User: The target is Cse2/CasB, a protein of the type I-E CRISPR system, and the starting binder is an antibody Fv. I'd like to learn what improves the binder, one round at a time.
Target sequence: MSGGTYLSFMRDADVRQVLLGWWGDLEINRADRATLRRCRSAGEVALHPAYHRLRRALRGSNSVNSEALAVVAGLLAHVRVDNPGLEFPAQMARPKGEGRGAAVSGLRFRRLLRIEQREDLLGPIIRVVALLGGKANVASLADSVYWWNENTRKRWALAYYENAPEEK
Starting binder, heavy then light chain: VH: QVQLVQSGAEVKKPGSSVKVSCKASGYNFTLFIINWVRQAPGQGLEWMGEINPSDGTTYYNEKFKAKATITADKSTSTAYMELSSLRSEDTAVYYCARRPIFHRKQMDYWGQGTTVTVSS VL: DIQMTQSPSSLSASVGDRVTITCRASQDISKGLNWYQQKPGKAPKLLIYYASILQSGVPSRFSGSGSGTDFTFTISSLQPEDIATYFCQQSYSQPWTFGGGTKVEIK

In silico complex, binder last:
């Protein structure tokens, strides 16, 4: 991995546009979306042409962590609608309606933060996306999962608790 | 600011060739596809082909496959189109335009056009 | 190749009028249809992609609709600066193909 290249879906508009374009094309390429949605691991995702089209598109100007990108691709196949108004952790915290608790409970959220290995996010995050009705900030989710580390978990905690109703 | 700046107008004799350049700036050249589109005088638009600058992969409209050769130089962020065996019907304005690699969005920035005139 | 039939070929309208242009594809292209504006002596400008999505910076008086084979482009209230030729273009299958264009003039 080159030390001179930094891939950021949140800070690099051109990189973000490639990701959003790839994700948006899954609406047209429904077989690709269906195949990716059936994948249970990054290894399964890495066998599919749709993932490799994204990887090759990004490698032109960036050093790409192929394993991280495979987890991202597998997760994004479950996002039906891009919802860019809030960062993904804030979306988990916001109530679905007046007087309701967080869309993703504090207990489920704390369990997510204990996950250290990026590949182990695949199942839990798919369930979170389902809880959000298939709506997520595509760029925020992708960036967080691609750079899943202690700093990302700390930023998620800050965003979640700033947006969640107070727990009793 | 995304820009595509094309080389200047050319007047050519039948049978000769011409190479039009398209210099990109303001974005990451290898993350977008360069298309070539022609417009004959008083006529509509025809897509000629495209190149992915990251790996040099090209796709041509079959109509222009024997006429046009599309290339790119990553180090100068410049795409080229060479037209061979020019005839009077090749007189047109030739545009380069970028598009995202994925189809949902299309040719969002265009060069200013290069007029090629082929006269006997 | 997918043929795009655009109509009308030209029209004249007054400032403030609603203008409608249609485009028909020779086969189902889902929502793979785009609209461009070209002013005399200038390059085309993307207005609408994926049938109905407005390009950034394009005024809201422009809109598009349709899916499959029949597509519509609308200017809700024609402005003097909208004098141009408008083209549809399919992006479902290469080669990309354009409609014949619609020249819009002010009366």
């Amino acid at each position: 991995m080159s030390g001179g290249t930094y891939l950021s879906f949140m800070r690099d508009a051109d990189v973000r546009q490639v990701l959003l374009g790839w994700w948006g094309d899954l609406e047209i390429n429904r077989a690709d979306r269906a195949t990716l949605r059936r994948c249970r691991s990054a290894g399964e995702v890495a066998l599919h042409p749709a993932y490799h089209r994204l990887r090759r598109a990004l490698r032109g100007s960036n050093s790409v962590n192929s394993e991280a990108l495979a987890v991202v691709a597998g997760l994004l196949a479950h996002v039906r609608v891009d919802n860019p108004g809030l960062e993904f952790p804030a979306q988990m915290a916001r109530p679905k309606g007046e007087g309701r608790g967080a869309a993703v409970s504090g207990l489920r959220f704390r369990r997510l933060l204990r996950i250290e290995q990026r590949e182990d996010l695949l199942g839990p995050i798919i369930r979170v996306v389902a809880l959000l009705g298939g709506k997520a900030n595509v760029a925020s989710l992708a960036d967080s999962v691609y750079w899943w580390n202690e700093n990302t978990r700390k930023r998620w905690a800050l965003a979640y608790y700033e947006n969640a109703p107070e727990e009793k | 600011q995304v820009q595509l700046v094309q080389s200047g107008a050319e007047v050519k004799k039948p049978g000769s060739s011409v190479k039009v350049s398209c210099k990109a700036s303001g974005y990451n050249f290898t993350l977008f596809i360069i298309n070539w589109v022609r417009q004959a005088p008083g006529q509509g638009l025809e897509w000629m082909g495209e190149i992915n600058p990251s790996d040099g992969t090209t796709y041509y409209n079959e109509k222009f496959k024997a006429k046009a050769t599309i290339t790119a130089d990553k180090s100068t962020s410049t795409a080229y189109m060479e037209l061979s065996s020019l005839r009077s019907e090749d007189t047109a304005v030739y545009y380069c335009a970028r598009r995202p690699i994925f189809h949902r969005k299309q040719m969002d920035y265009w060069g200013q056009g290069t007029t090629v005139t082929v006269s006997s | 190749d997918i043929q795009m039939t655009q109509s009308p070929s030209s029209l004249s309208a007054s400032v403030g009028d609603r203008v409608t242009i249609t485009c028909r594809a020779s086969q189902d292209i889902s929502k793979g249809l785009n609209w461009y504006q070209q002013k005399p002596g200038k390059a085309p400008k993307l207005l609408i992609y994926y049938a109905s999505i407005l390009q950034s910076g394009v005024p809201s008086r422009f809109s598009g609709s349709g899916s499959g084979t029949d597509f519509t482009f609308t200017i809700s209230s024609l402005q003097p600066e909208d004098i141009a030729t408008y083209f549809c273009q399919q992006s479902y299958s290469q080669p990309w193909t354009f409609g014949g264009g619609t020249k819009v003039e002010i009366k």
Which part of the target does it sit on?

Model: It sits on a mostly helical surface. One stretch runs from D14 to I28, a second includes R53, L54, A57 and L58, and the loop G60 to N62 lies at the edge. The patch mixes greasy residues (V15, V18, W22, A57) with acids (D14, D25). Binder residues carry the prefix H: or L:, and target residues have none. Numbering simply counts along each chain, so it won't match antibody schemes. Everything here, structures and outcomes alike, is a plausible but untested prediction from a computer model.

User: What does the starting design do there?

Model: The heavy chain does most of the work. In CDR-H1, H:N28 hydrogen-bonds to D14 and S61, while H:L31 and H:F32 pack around D14. In CDR-H3, H:F102 nestles among V18, G21, W22, R53 and A57, H:I101 rests on A57, and the backbones of H:H103 and H:R104 hydrogen-bond to D25. From the light chain, L:Y50 packs against I28.

User: First round: H:L31K + H:R98M + L:Y50K. What happens with two new lysines near those acids?

Model: H:L31 packs against D14, V15 and V18, H:R98 only grazes Q17, and L:Y50 covers I28. The triple mutant is predicted to bind much more weakly, so the starting design stays. The model no longer settles on a confident placement, so there are no new contacts to trust. Two of the mutations put a charge where a side chain had been packing on greasy residues, which probably hurts, but the round can't say which one matters most.

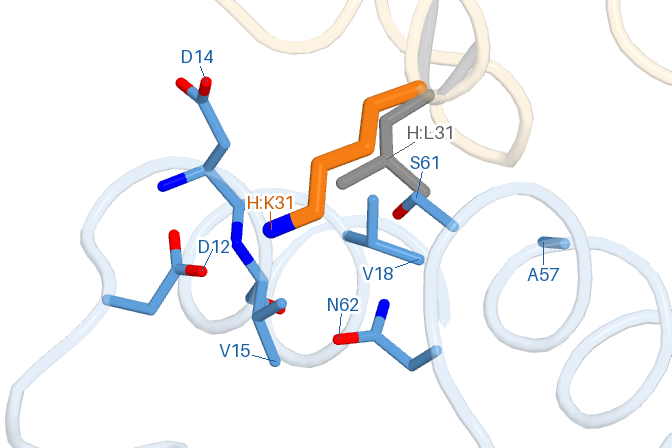
H:L31K laid onto the earlier design's pose, with the old side chain gray, the new one orange and target residues including D14, V15 and V18 blue. Dashes in these pictures mark polar contacts in a single prediction; the discussion ignores those that don't recur across predictions.

User: Next, H:Y27F + H:F32Y + H:F102I. These look like gentler swaps.

Model: H:Y27, in CDR-H1, lightly touches D14. H:F32 packs on D14 and Q17, and H:F102 fills the pocket around W22. Together the mutations are predicted to be severely damaging, and the starting design is kept. Confidence in the pose is lost again. Isoleucine is smaller than phenylalanine and has no aromatic ring, so a poorly filled pocket is a fair suspicion, though the three changes aren't separated.

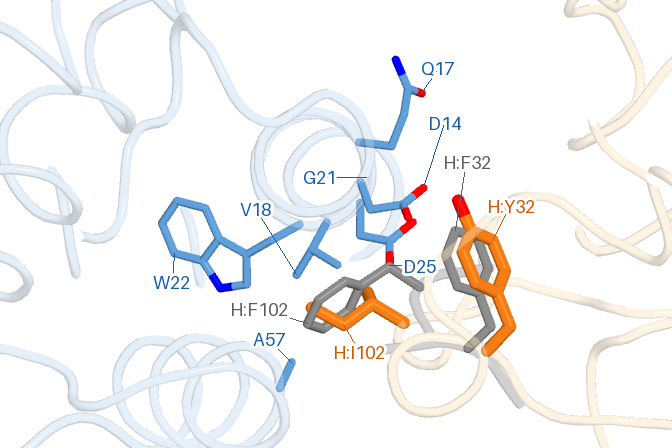
H:F102I and H:F32Y beside target residues including D14, Q17, V18 and W22.

User: What about H:Q106P, further along CDR-H3?

Model: H:Q106 has no lasting contact with the target. The mutation is inferior by the score and isn't carried forward. The proline makes no steady contact either, so the interface doesn't explain the loss. Proline does stiffen a backbone, and perhaps the loop tolerates that poorly at this point.

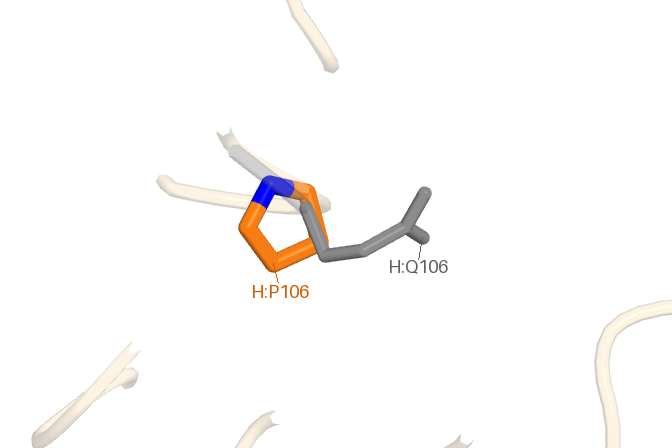
H:Q106P in CDR-H3, with no target residue close enough to be drawn.

User: And H:K105E, which reverses a charge in the same loop?

Model: H:K105 just brushes Q17. The swap is predicted to be tolerated, with about the same binding, so the best design so far is unchanged. H:E105 now hydrogen-bonds to Q17, as does H:D108, but H:L31 loses its packing on V18. Those gains and that loss may roughly cancel.

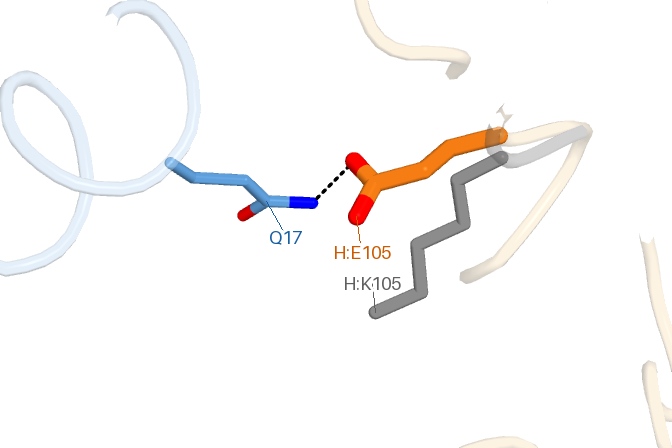
H:K105E next to target Q17.

User: Now H:H103K. Shouldn't a lysine like being near D25?

Model: One might expect so. H:H103 meets D25 through its backbone, though, not its side chain. The lysine is predicted to bind worse, and the histidine stays. The backbone hydrogen bond survives, and neighbouring H:R104 even gains a salt bridge with E27, so the contacts don't account for the drop. Losing a flat aromatic ring is one possible reason.

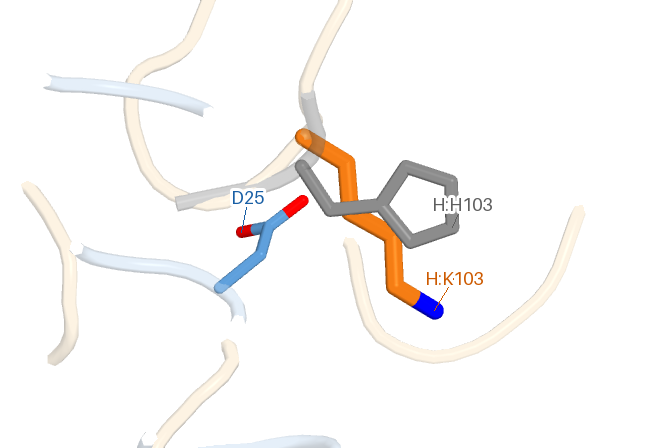
H:H103K near target D25.

User: H:F102W keeps an aromatic ring in the pocket and makes it bigger. How does that do?

Model: H:F102 packs on V18, G21, W22, R53 and A57, the broadest set of contacts in the design. Tryptophan is predicted to bind far worse, so phenylalanine remains. The model finds no placement it trusts. The likeliest reading is that the larger ring system doesn't fit the space phenylalanine fills.

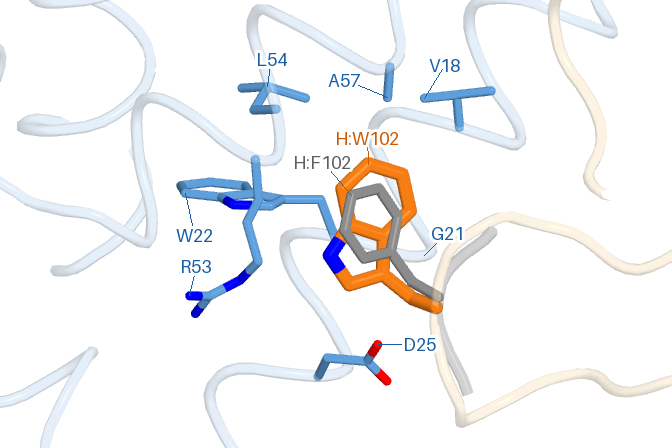
H:F102W among target residues including V18, W22, R53 and A57.

User: Let's move to CDR-H2 with H:S54G.

Model: H:S54 sits at the edge of the interface, lightly touching G60. Trimming it to glycine is predicted to bind more tightly, so H:G54 enters the best design so far. The touch on G60 is as slight as before, so the contacts don't show where the gain comes from. Glycine's small size and flexibility might ease the loop against the target.

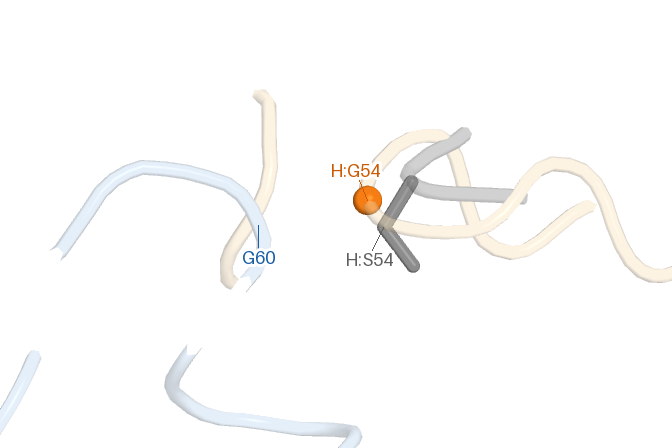
H:S54G beside target G60.

User: Staying in CDR-H2, what does H:T57I do?

Model: H:T57 has only a glancing contact with R56. By the score, isoleucine is on a par with threonine, and the mutation isn't adopted. The new side chain has no steady contact with the target. A greasy residue probably gains little where it has nothing to pack on.

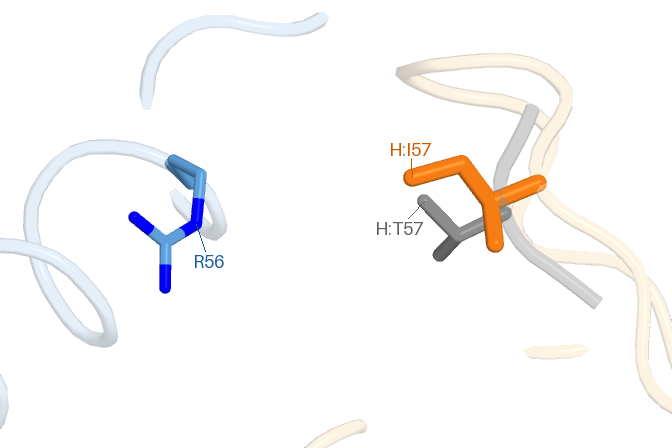
H:T57I near target R56.

User: Then try H:T57D, an acid facing that arginine.

Model: The starting point is the same threonine, grazing R56. Aspartate makes no real difference to the predicted binding, and threonine stays. No salt bridge with R56 appears; the light touch is simply gone. With isoleucine and aspartate both neutral, this position seems to matter little.

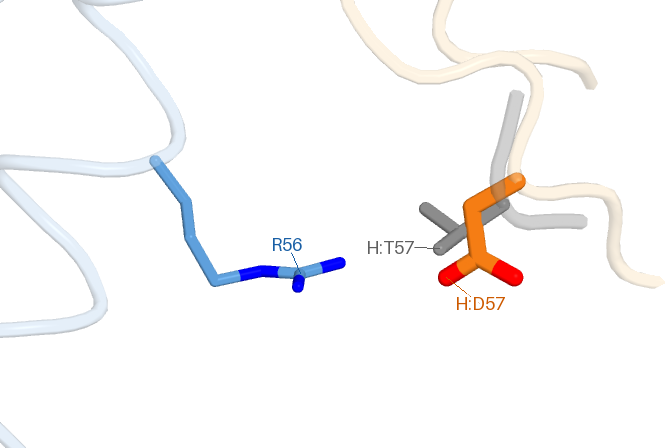
H:T57D near target R56.

User: Back to CDR-H3: H:P100N.

Model: H:P100 barely reaches Q17, and its side chain has no polar group to offer. Asparagine is predicted to be advantageous, and it joins H:G54 in the best design so far. H:N100 both hydrogen-bonds to Q17 and packs against it. Nearby, H:H103 now packs on G24 and adds a hydrogen bond to D25. A polar side chain facing a polar glutamine is a sensible explanation.

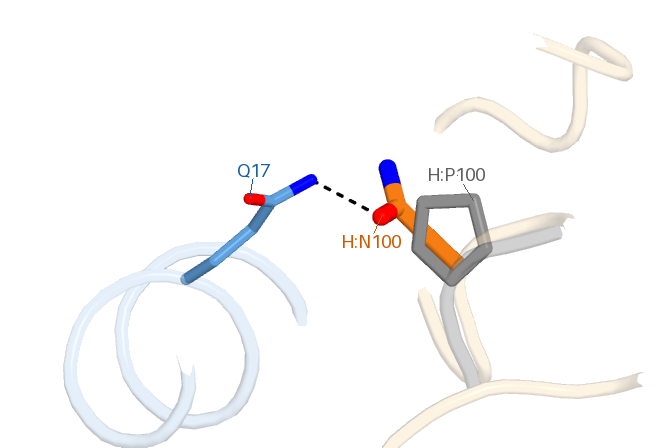
H:P100N beside target Q17.

User: Next is a triple, H:F32Y + H:H103F + H:R104P. Tyrosine at 32 has already been through one combination.

Model: H:F32 packs on D14 and Q17. H:H103 packs on G21 and G24 and hydrogen-bonds to D25, while H:R104 now has no steady contact. The trio is superior by the score, and all three mutations are carried forward. H:Y32 keeps the packing and adds a hydrogen bond to D14. H:F103 trades its side-chain hydrogen bond for packing on D25 and I28, keeping G24 and the backbone bond to D25. H:P104 touches nothing steadily. Extra greasy contact and a new polar link both look helpful, but the credit can't be divided among the three.

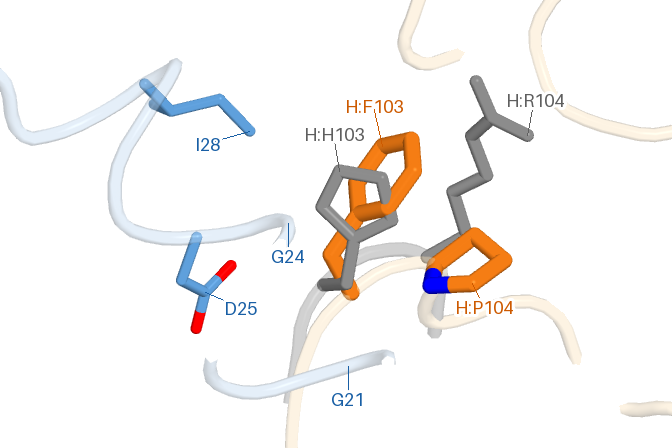
H:H103F and H:R104P near target G21, G24, D25 and I28.

User: With the loop rebuilt, how does H:F102K fare?

Model: H:F102 now reaches D25 as well as V18, G21, W22, R53 and A57. Lysine is predicted to be badly damaging, so the phenylalanine is retained. No trustworthy pose comes out. A charged, flexible chain is a poor substitute for an aromatic ring among greasy residues, and R53 carries the same charge.

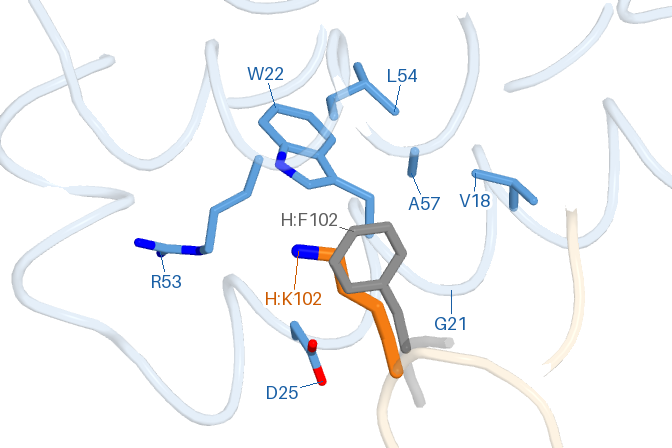
H:F102K laid onto the earlier design's pose, among target residues including V18, W22, D25 and R53.

User: Another triple: H:N28H + H:Y32S + H:F103Y.

Model: H:N28 hydrogen-bonds to D14 and S61, H:Y32 bonds to D14 and packs on D14 and Q17, and H:F103 covers G24, D25 and I28. The combination is predicted to bind much more weakly and is dropped. H:H28 keeps D14 and picks up D12 but loses S61. H:S32 has no steady contact, and H:N100 lets go of Q17. H:Y103 keeps the contacts of H:F103. The loss of the aromatic ring at 32 is a natural suspect, though this round doesn't isolate it.

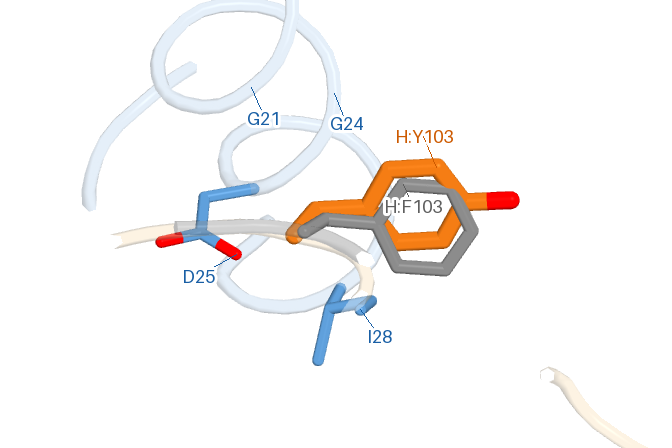
H:F103Y near target G21, G24, D25 and I28.

User: And H:Y27K, another lysine close to acids?

Model: H:Y27 lightly touches D14 at the edge of CDR-H1. The lysine is far inferior by the score, so tyrosine stays. It does form a salt bridge with D12. But H:N28 swaps its bond to S61 and its backbone bond to D14 for side-chain bonds to D12 and D14, and H:Y32 no longer packs on Q17. The new charge pair probably costs more in disturbed neighbours than it returns.

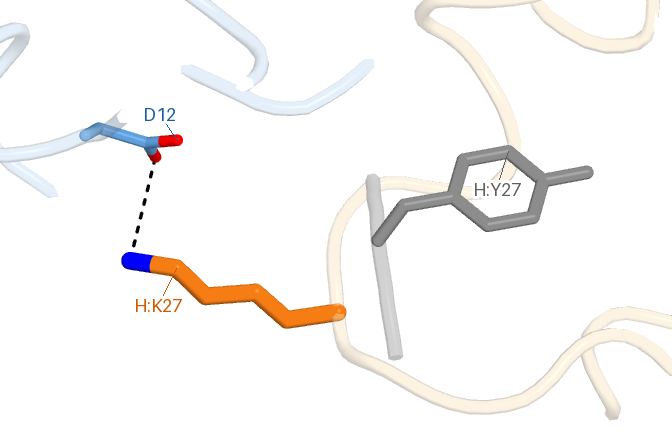
H:Y27K near target D12, with the old binder laid onto the new pose.

User: So which design comes out on top?

Model: The one with H:F32Y + H:S54G + H:P100N + H:H103F + H:R104P, which is predicted to bind far better than the start.
Final sequences, heavy then light chain: VH: QVQLVQSGAEVKKPGSSVKVSCKASGYNFTLYIINWVRQAPGQGLEWMGEINPGDGTTYYNEKFKAKATITADKSTSTAYMELSSLRSEDTAVYYCARRNIFFPKQMDYWGQGTTVTVSS VL: DIQMTQSPSSLSASVGDRVTITCRASQDISKGLNWYQQKPGKAPKLLIYYASILQSGVPSRFSGSGSGTDFTFTISSLQPEDIATYFCQQSYSQPWTFGGGTKVEIK

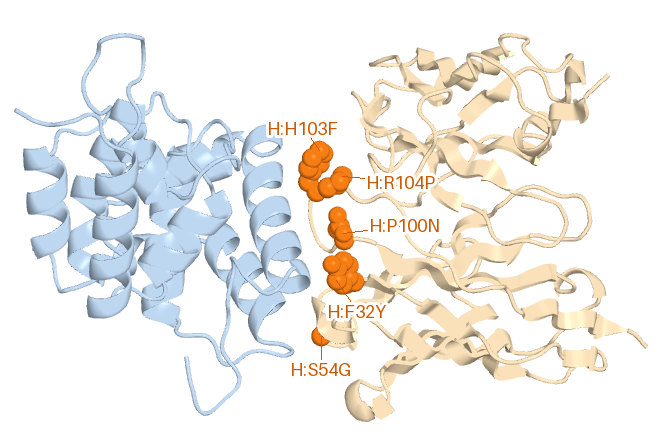
The whole final complex, with the target pale blue, the binder pale orange and the side chains that differ from the start as orange spheres.

User: What does this target want from a binder, then?

Model: The predictions favor a heavy chain whose CDR-H3 supplies aromatic bulk and whose CDR-H1 supplies polar contacts. At H:102, keep phenylalanine: tryptophan and lysine each fail alone, and isoleucine fails within a triple. At H:103, phenylalanine suits the surface by G24, D25 and I28. Lysine was worse than the original histidine there, and tyrosine keeps the contacts but was only tested in a losing trio.

At H:100, asparagine is favored for reaching Q17. At H:32, an aromatic ring seems right, with tyrosine able to bond to D14, though it appeared in both a losing and a winning combination. H:N28 links D14 and S61, and H:L31 offers greasy packing on V15 and V18; both look worth keeping, though each was changed only alongside other residues. Glycine at H:54 helps for reasons the contacts don't reveal, while H:57 seems free to vary.

The main thing to avoid is adding lysine just because acids are near. At H:27 it gained a salt bridge and still lost badly, and at H:103 it also did worse. Proline in CDR-H3 depends on position: it was unfavorable at H:106, yet accepted at H:104 as part of a winning trio. On this patch, the model rewards a good fit more reliably than added charge.